Interviewer: The target is the molecular chaperone DnaK: MAAIIGIDLGTTRSAVAHIKDGEPEIIENSEGERVTPSIVAFDDGERLVGKPAKNQMVTNEENTVKSIKRHMGEDYTVTLEGEEYTPQEISSMILQKLKQDAEDKIGEEVTKAVITVPAHFDDTQRQATKDAGEIAGLEVERILNEPTAASFFSIRIR

The starting binder is: DEEEELYEELREALIEELEEMMEVIRKEKGKDNVSREELKKEMMFQLELIAVRLGREDISKKVLRDLVDEAADKFFSR

Backbone model:
């Protein structure tokens, strides 16, 4: 069956869901958590993404990058262990981890995704997001706007 | 009171935004190629993901479904 995952690629935290039997199901990452820090690091040539990257950030600040979403669509690079990376390349590493976590849960290859972006993203930022998905091995079916009224979720609801 | 008024304002803003998102999807897929159920699934998908990101999984799925249902009712009645 065609499995499509949904990805919230956030500035500080990311999440992934699978639509199973018509209902969204949030996928836990390899750490058993439902959100993944949007952090990438390199340590002695090893790529770390998410919680492992966050856990060593204080002692490896020069080779750890966070909040890359702020630079999407920009002519910007970050240098990690002597190699330069664009925002879409760093974002692709986060997407690869989310893709792998989804595949582990579903038990089959995942090739298609819907990715959410802020409503204010321009065409260049949206294209960079699609490029990140492509680099990660995902066909981006759709770029979907995040609701701007997310403040509703900040209100105490019973 | 103030808290109830704010809730209703944000609720209505969210419903309106869901309607706009449904319109975007309809334009993308073509007028005759999108069903009510497909739009509701996409909106539920969106709301569940953002609830997780904001640490608000305590909000029941019924609340989210009611918002989506209301948005769909308004979207398809115009």
């Amino acid at each position: 069956m065609a499995a499509i995952i949904g990805i919230d690629l956030g500035t500080t935290r990311s999440a992934v869901a699978h639509i199973k039997d018509g209902e969204p199901e949030i996928i836990e990452n390899s750490e058993g958590e439902r959100v993944t820090p949007s952090i990438v690091a390199f340590d002695d040539g090893e790529r770390l993404v998410g919680k492992p990257a966050k856990n060593q950030m204080v002692t490896n600040e020069e080779n750890t990058v966070k909040s890359i979403k702020r630079h999407m669509g920009e002519d910007y690079t970050v240098t990690l262990e002597g190699e330069e990376y664009t925002p879409q390349e760093i974002s692709s590493m986060i997407l690869q981890k989310l893709k792998q976590d989804a595949e582990d849960k579903i038990g089959e290859e995942v090739t298609k995704a819907v990715i959410t972006v802020p409503a204010h993203f321009d065409d260049t930022q949206r294209q960079a997001t699609k490029d990140a998905g492509e680099i990660a091995g995902l066909e981006v079916e759709r770029i979907l706007n995040e609701p701007t009224a997310a403040s509703f979720f900040s209100i105490r609801i019973r | 009171d103030e808290e109830e008024e704010l809730y209703e304002e944000l609720r209505e803003a969210l419903i309106e935004e869901l309607e706009e998102m449904m319109e975007v999807i309809r334009k993308e897929k073509g007028k005759d190629n999108v069903s009510r159920e497909e739009l509701k699934k996409e909106m539920m998908f969106q709301l569940e993901l953002i609830a997780v990101r904001l640490g608000r999984e305590d909000i029941s799925k019924k609340v989210l479904r009611d918002l989506v249902d209301e948005a769909a009712d308004k979207f398809f009645s115009r």

Designer: All structures and binding effects discussed here are computed, not measured.

Interviewer: What does L6E+I50L+V52A+R53K do to the binder?

Designer: The starting design has no reliably placed complex, so the old residues' partners are unknown. Predicted binding is about the same, and the placement stays uncertain. The start remains our baseline, the best design so far.

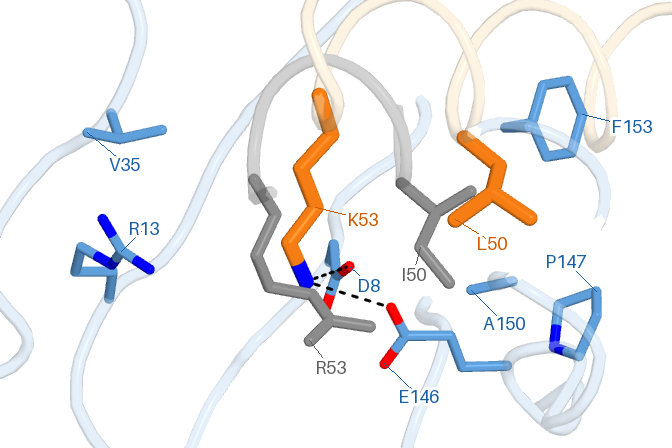
R53K and I50L near target D8, E146 and F153, with old side chains gray, new ones orange and target residues blue. The close-ups each come from a single predicted structure, whose polar contacts are dashed; the description keeps to bonds found in a majority of the models.

Interviewer: And L6W+L47R+L49S+R53L?

Designer: L6 is in the binder's first helix, the rest in its second. The candidate is predicted to bind worse, with no trustworthy geometry to explain why.

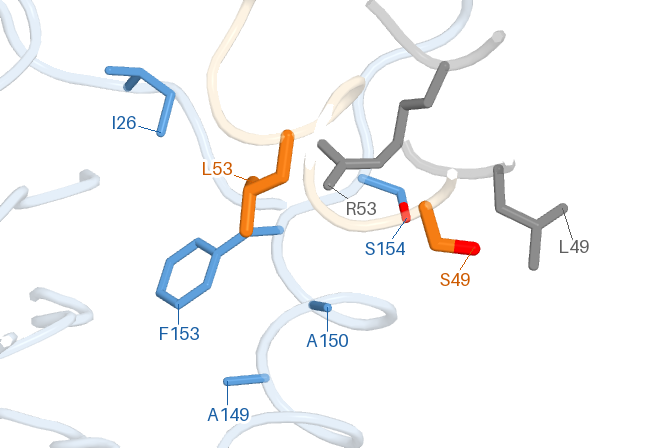
R53L and L49S near target I26 and F153, with the old binder overlaid on the new pose.

Interviewer: How about E17N+E42D+M44Y+R53Y?

Designer: These swap out charged residues and a methionine in the first two helices. The set underperforms in silico, and its contacts are unresolved.

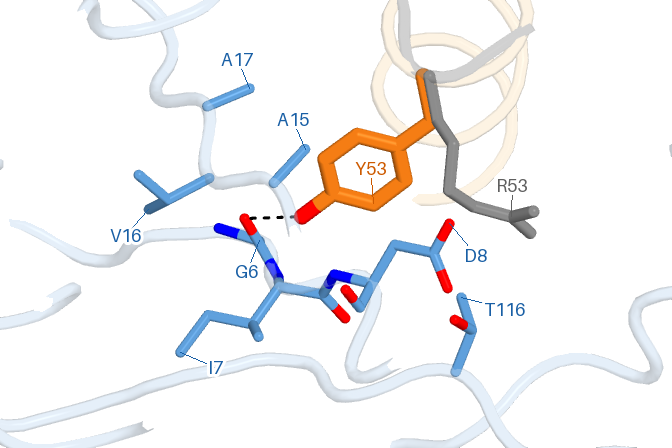
R53Y near target D8 and A15, with the old binder overlaid on the new pose.

Interviewer: What about L6Y+A13N+E17I+L49I?

Designer: This is expected to be a weaker binder. Asparagine and isoleucine favor helices less than the residues they replace, but without a dependable pose that is only a guess.

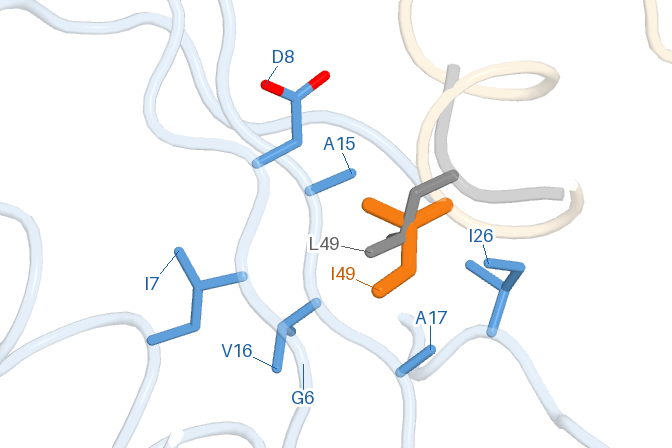
L49I near target A15, V16 and I26.

Interviewer: And R11K+E17M+E57I+L64I?

Designer: They span the first helix, a loop and the third helix. Together they are predicted to diminish binding, again with no settled interface.

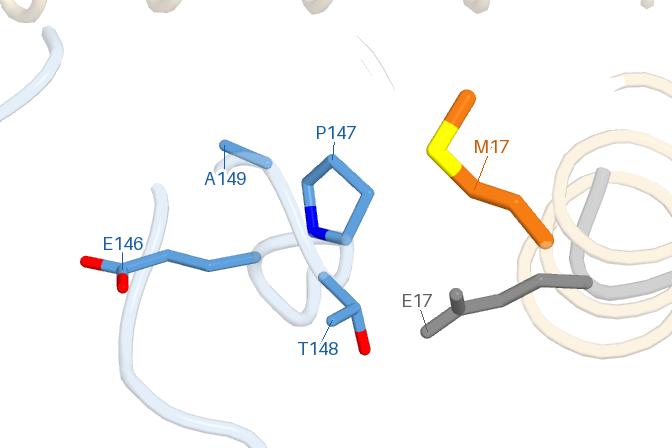
E17M near target T148 and A149.

Interviewer: What happens with A13W+L14Y+I25F+V63L?

Designer: Each enlarges a helical side chain. The candidate is predicted to bind worse, and where the bulk lands is unclear.

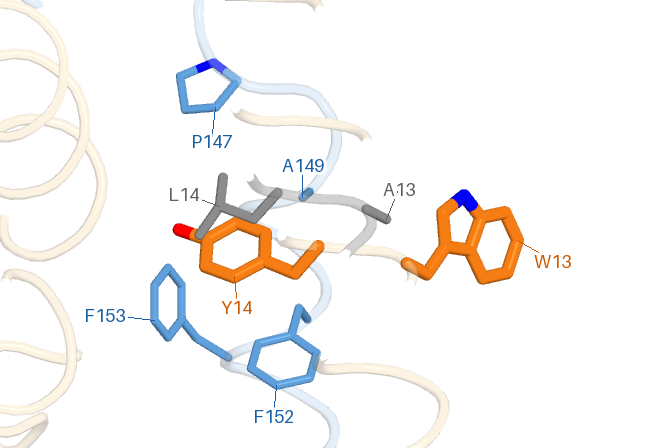
L14Y and A13W near target A149 and F152.

Interviewer: And I50L alone?

Designer: It moves a side-chain branch in the second helix. Predicted binding hardly changes and the pose remains doubtful, so we keep the start.

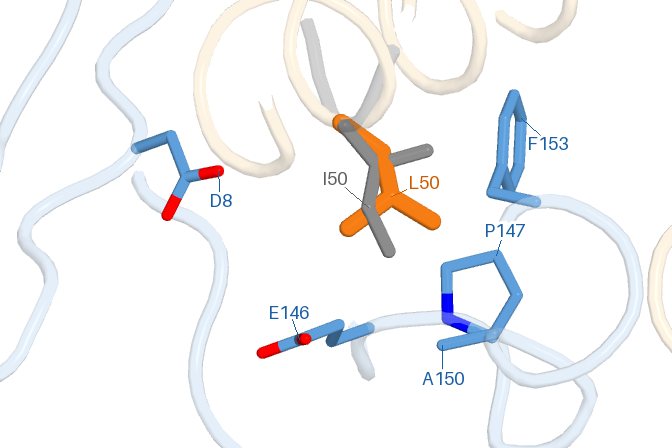
I50L near target P147 and F153.

Interviewer: What about F45M?

Designer: F45 is in the second helix, its partners unknown. This mutation is predicted to boost binding greatly and becomes the baseline. The complex is now well defined, with M45 against target strand residues G6, A17, H18, I19 and P24. A slim, flexible chain probably fits there more easily than a rigid ring.

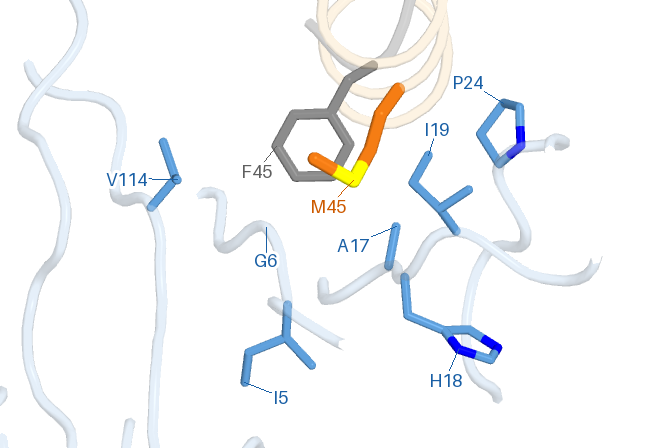
F45M near target G6, A17 and I19.

Interviewer: From there, M45L+R53Q+R56N+K61Y?

Designer: M45 occupies that strand patch, and R53 forms salt bridges with target D8 and E146. R56 holds target F153, while K61 has no lasting partner. The candidate is expected to be a much weaker binder. L45 misses target G6 and Q53 loses both salt bridges. N56 keeps F153 and Y61 reaches target P24, so I suspect the losses at 45 and 53, though neither is isolated.

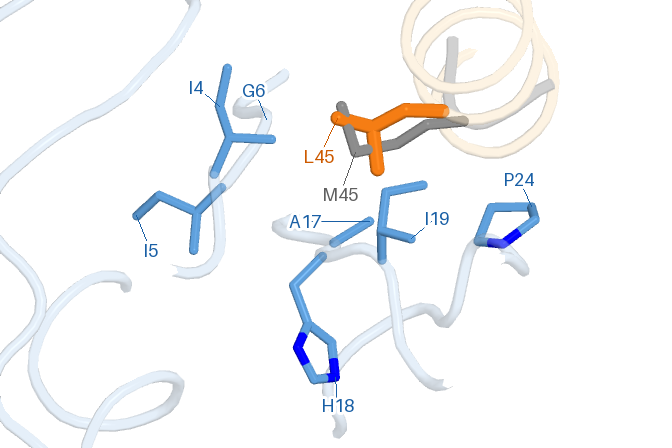
M45L near target G6, A17 and I19.

Interviewer: And M44L?

Designer: M44 rests against target P24. Predicted binding holds level, and the baseline stays. Leucine keeps that contact, so either hydrophobic chain seems adequate.

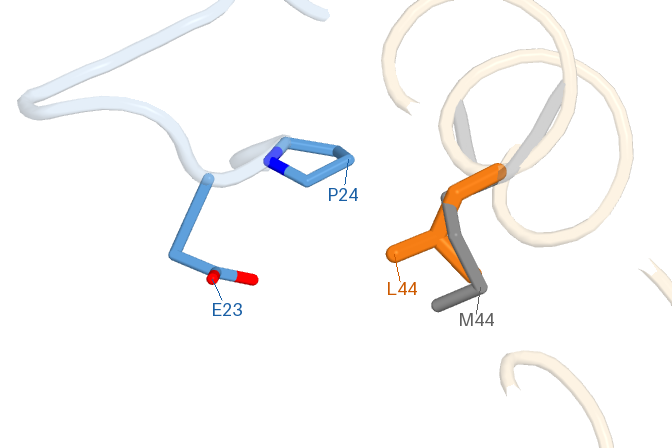
M44L near target E23 and P24.

Interviewer: What about E3A?

Designer: E3, near the binder's N-terminus, has no consistent target partner here. The mutation is neutral in silico and is not kept. Alanine finds no partner either.

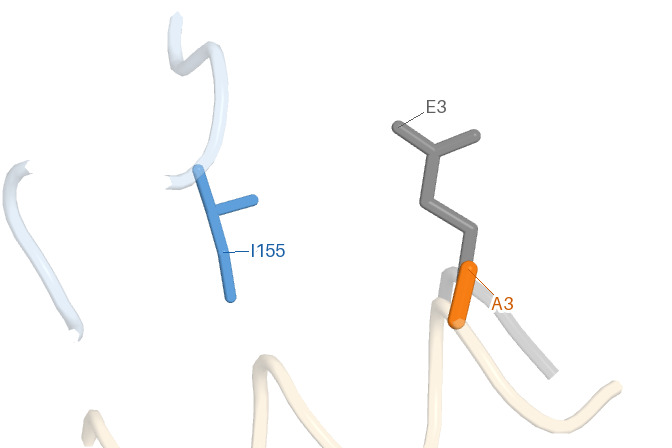
E3A near target I155.

Interviewer: How does Y7M+R11N+K29M+I59L fare?

Designer: Y7 and R11 lie against target F152, with Y7 also on I155. K29 sits near the like-charged target R142, and I59 touches target F153. The set is predicted to diminish binding. M7 and N11 shift to target S154, L59 moves onto F152, and binder E17 loses a hydrogen bond to target A149's backbone. Loosening the first helix's hold may outweigh removing the charge repulsion.

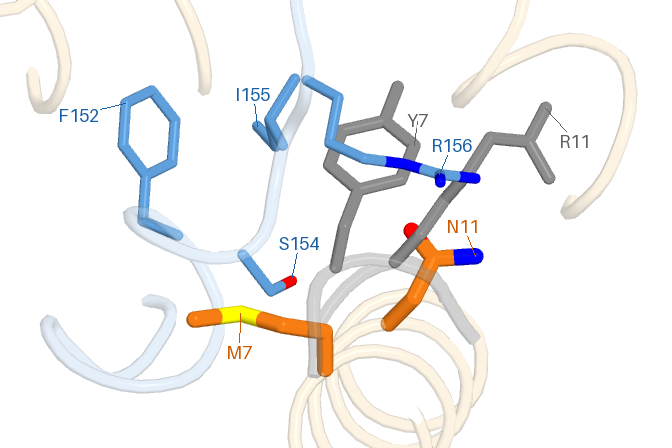
Y7M and R11N near target F152, S154 and I155.

Interviewer: And L10G+K41A+E48V+I50L?

Designer: On the target, L10 touches S151, F152 and I155; K41 touches G22; E48 touches P24; and I50 touches P147 and F153. The candidate outperforms the baseline in silico and replaces it. A41 meets target I19, V48 adds target I26, L50 keeps the same partners, and G10 only grazes the surface. Binder L54 also gains target A150. Nonpolar side chains plausibly suit I19 and I26 better than charged ones, but no single mutation can take the credit.

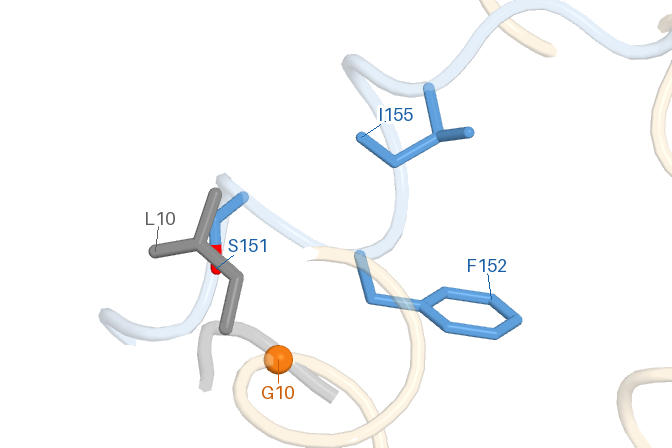
L10G near target S151, F152 and I155.

Interviewer: What about E17K+E42K+M45I+A51G?

Designer: E17 hydrogen-bonds to target T148 and the backbone of A149, and E42 pairs with target R142. M45 covers the strand patch, now including target I5, and A51 touches target F153. This is predicted to bind worse. K17 loses its hold, probably because lysine cannot accept those hydrogen bonds. K42 pairs with target E141 but faces R142's positive charge. I45 misses G6 and A17, and G51 leaves F153. Any of these could contribute.

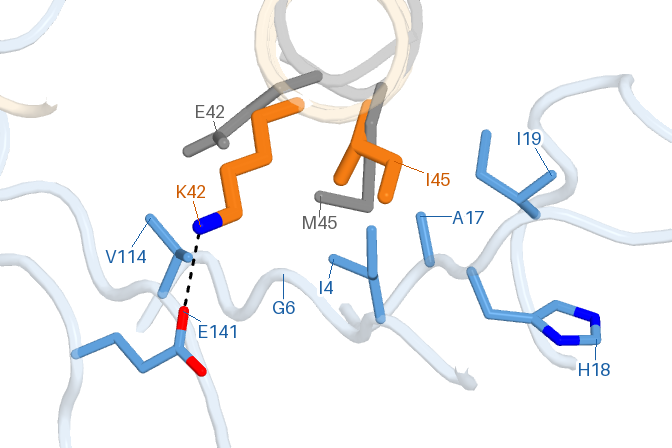
M45I and E42K near target A17, I19 and E141.

Interviewer: And the charge reversal E16K?

Designer: E16 makes no persistent target contact. Expected binding is essentially unchanged, so the baseline stands. K16 makes none either, which likely explains why charge matters little here.

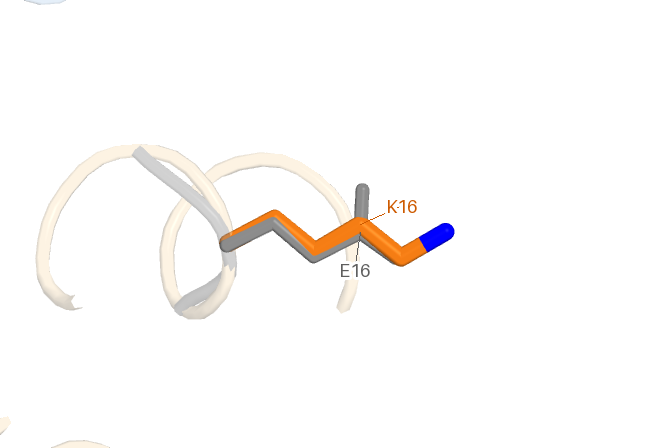
E16K, with no target residue close enough to draw.

Interviewer: How about K27E+A41K+M45F+Q46W?

Designer: K27 has no regular partner, A41 and M45 share target I19, and Q46 lies against target L144. The candidate underperforms badly in silico. K41 only brushes I19, F45 loses target I5, and W46 extends to target V114, I115 and T116. Two large neighboring rings may crowd this surface despite the added contact.

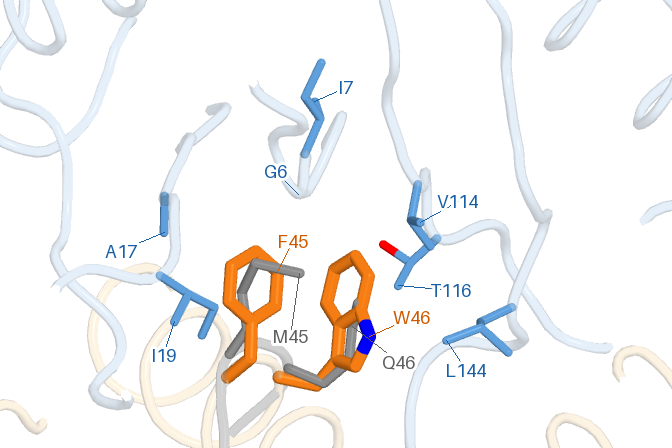
M45F and Q46W near target A17, T116 and L144.

Interviewer: And G10L+M45F+V48E+L50I?

Designer: G10 skims the target's helix, M45 covers the strand patch, V48 touches target P24 and I26, and L50 touches target P147 and F153. Restoring these starting residues is predicted to diminish binding sharply. L10 regains its contacts and I50 keeps L50's, but F45 loses I5 and G6, and E48 loses I26. That fits phenylalanine being poorly suited to 45, though the other reversions may share the cost.

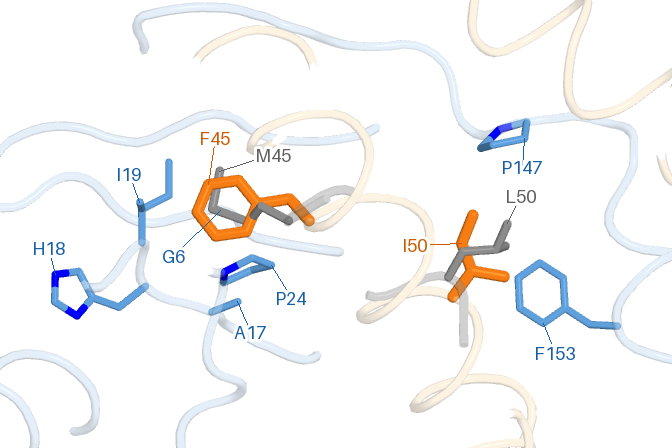
M45F and L50I near target A17, I19 and F153.

Interviewer: What does V63I do?

Designer: V63, in the third helix, touches target F152. Predicted binding stays about the same, and we keep valine. I63 only grazes target F152 and I157, so the extra carbon apparently adds little.

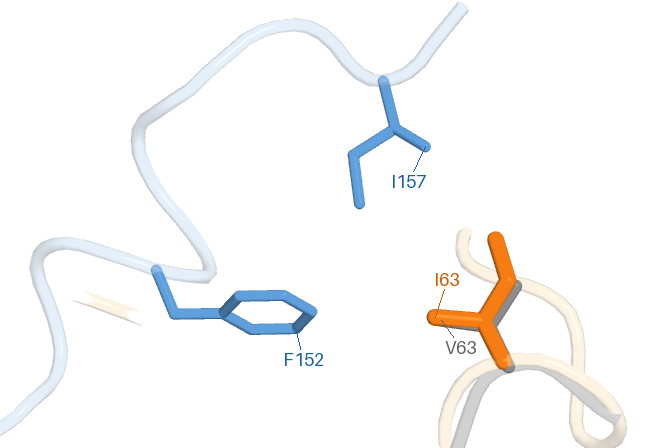
V63I near target F152 and I157.

Interviewer: Which design is best overall?

Designer: The one carrying L10G+K41A+F45M+E48V+I50L, which is expected to be a far stronger binder than the start and has a confidently modelled interface: DEEEELYEEGREALIEELEEMMEVIRKEKGKDNVSREELKAEMMMQLVLLAVRLGREDISKKVLRDLVDEAADKFFSR

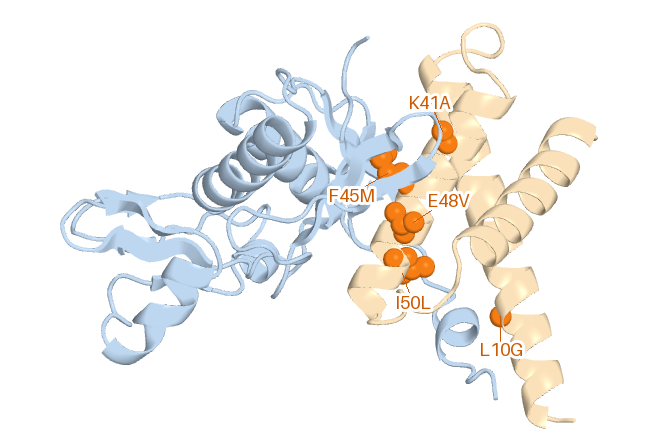
The final complex, with the target pale blue, the binder pale orange and side chains changed from the start as orange spheres.

Interviewer: So what does this target want from a binder?

Designer: The predictions most clearly favor methionine at binder position 45, against target I5, G6 and A17 to I19. Nonpolar A41, V48 and L49 extend that cover across the target's strands. Target F152 and F153 take a broad hydrophobic surface, including binder Y7, L14, L50, A51, L54 and L64.

Around these patches, the models favor matched polar groups: binder E17 for the target's T148 and A149 backbone, E28 and E42 for target R142, and R53 for target D8 and E146. Binder positions 3 and 16 tolerate the substitutions tried, as do 44 and 63 with similar hydrophobic residues.

The predictions argue against phenylalanine at 45. Branched residues there, positive charge at 17 or 42, and loss of R53 also look unfavorable, though that evidence comes only from combined mutations.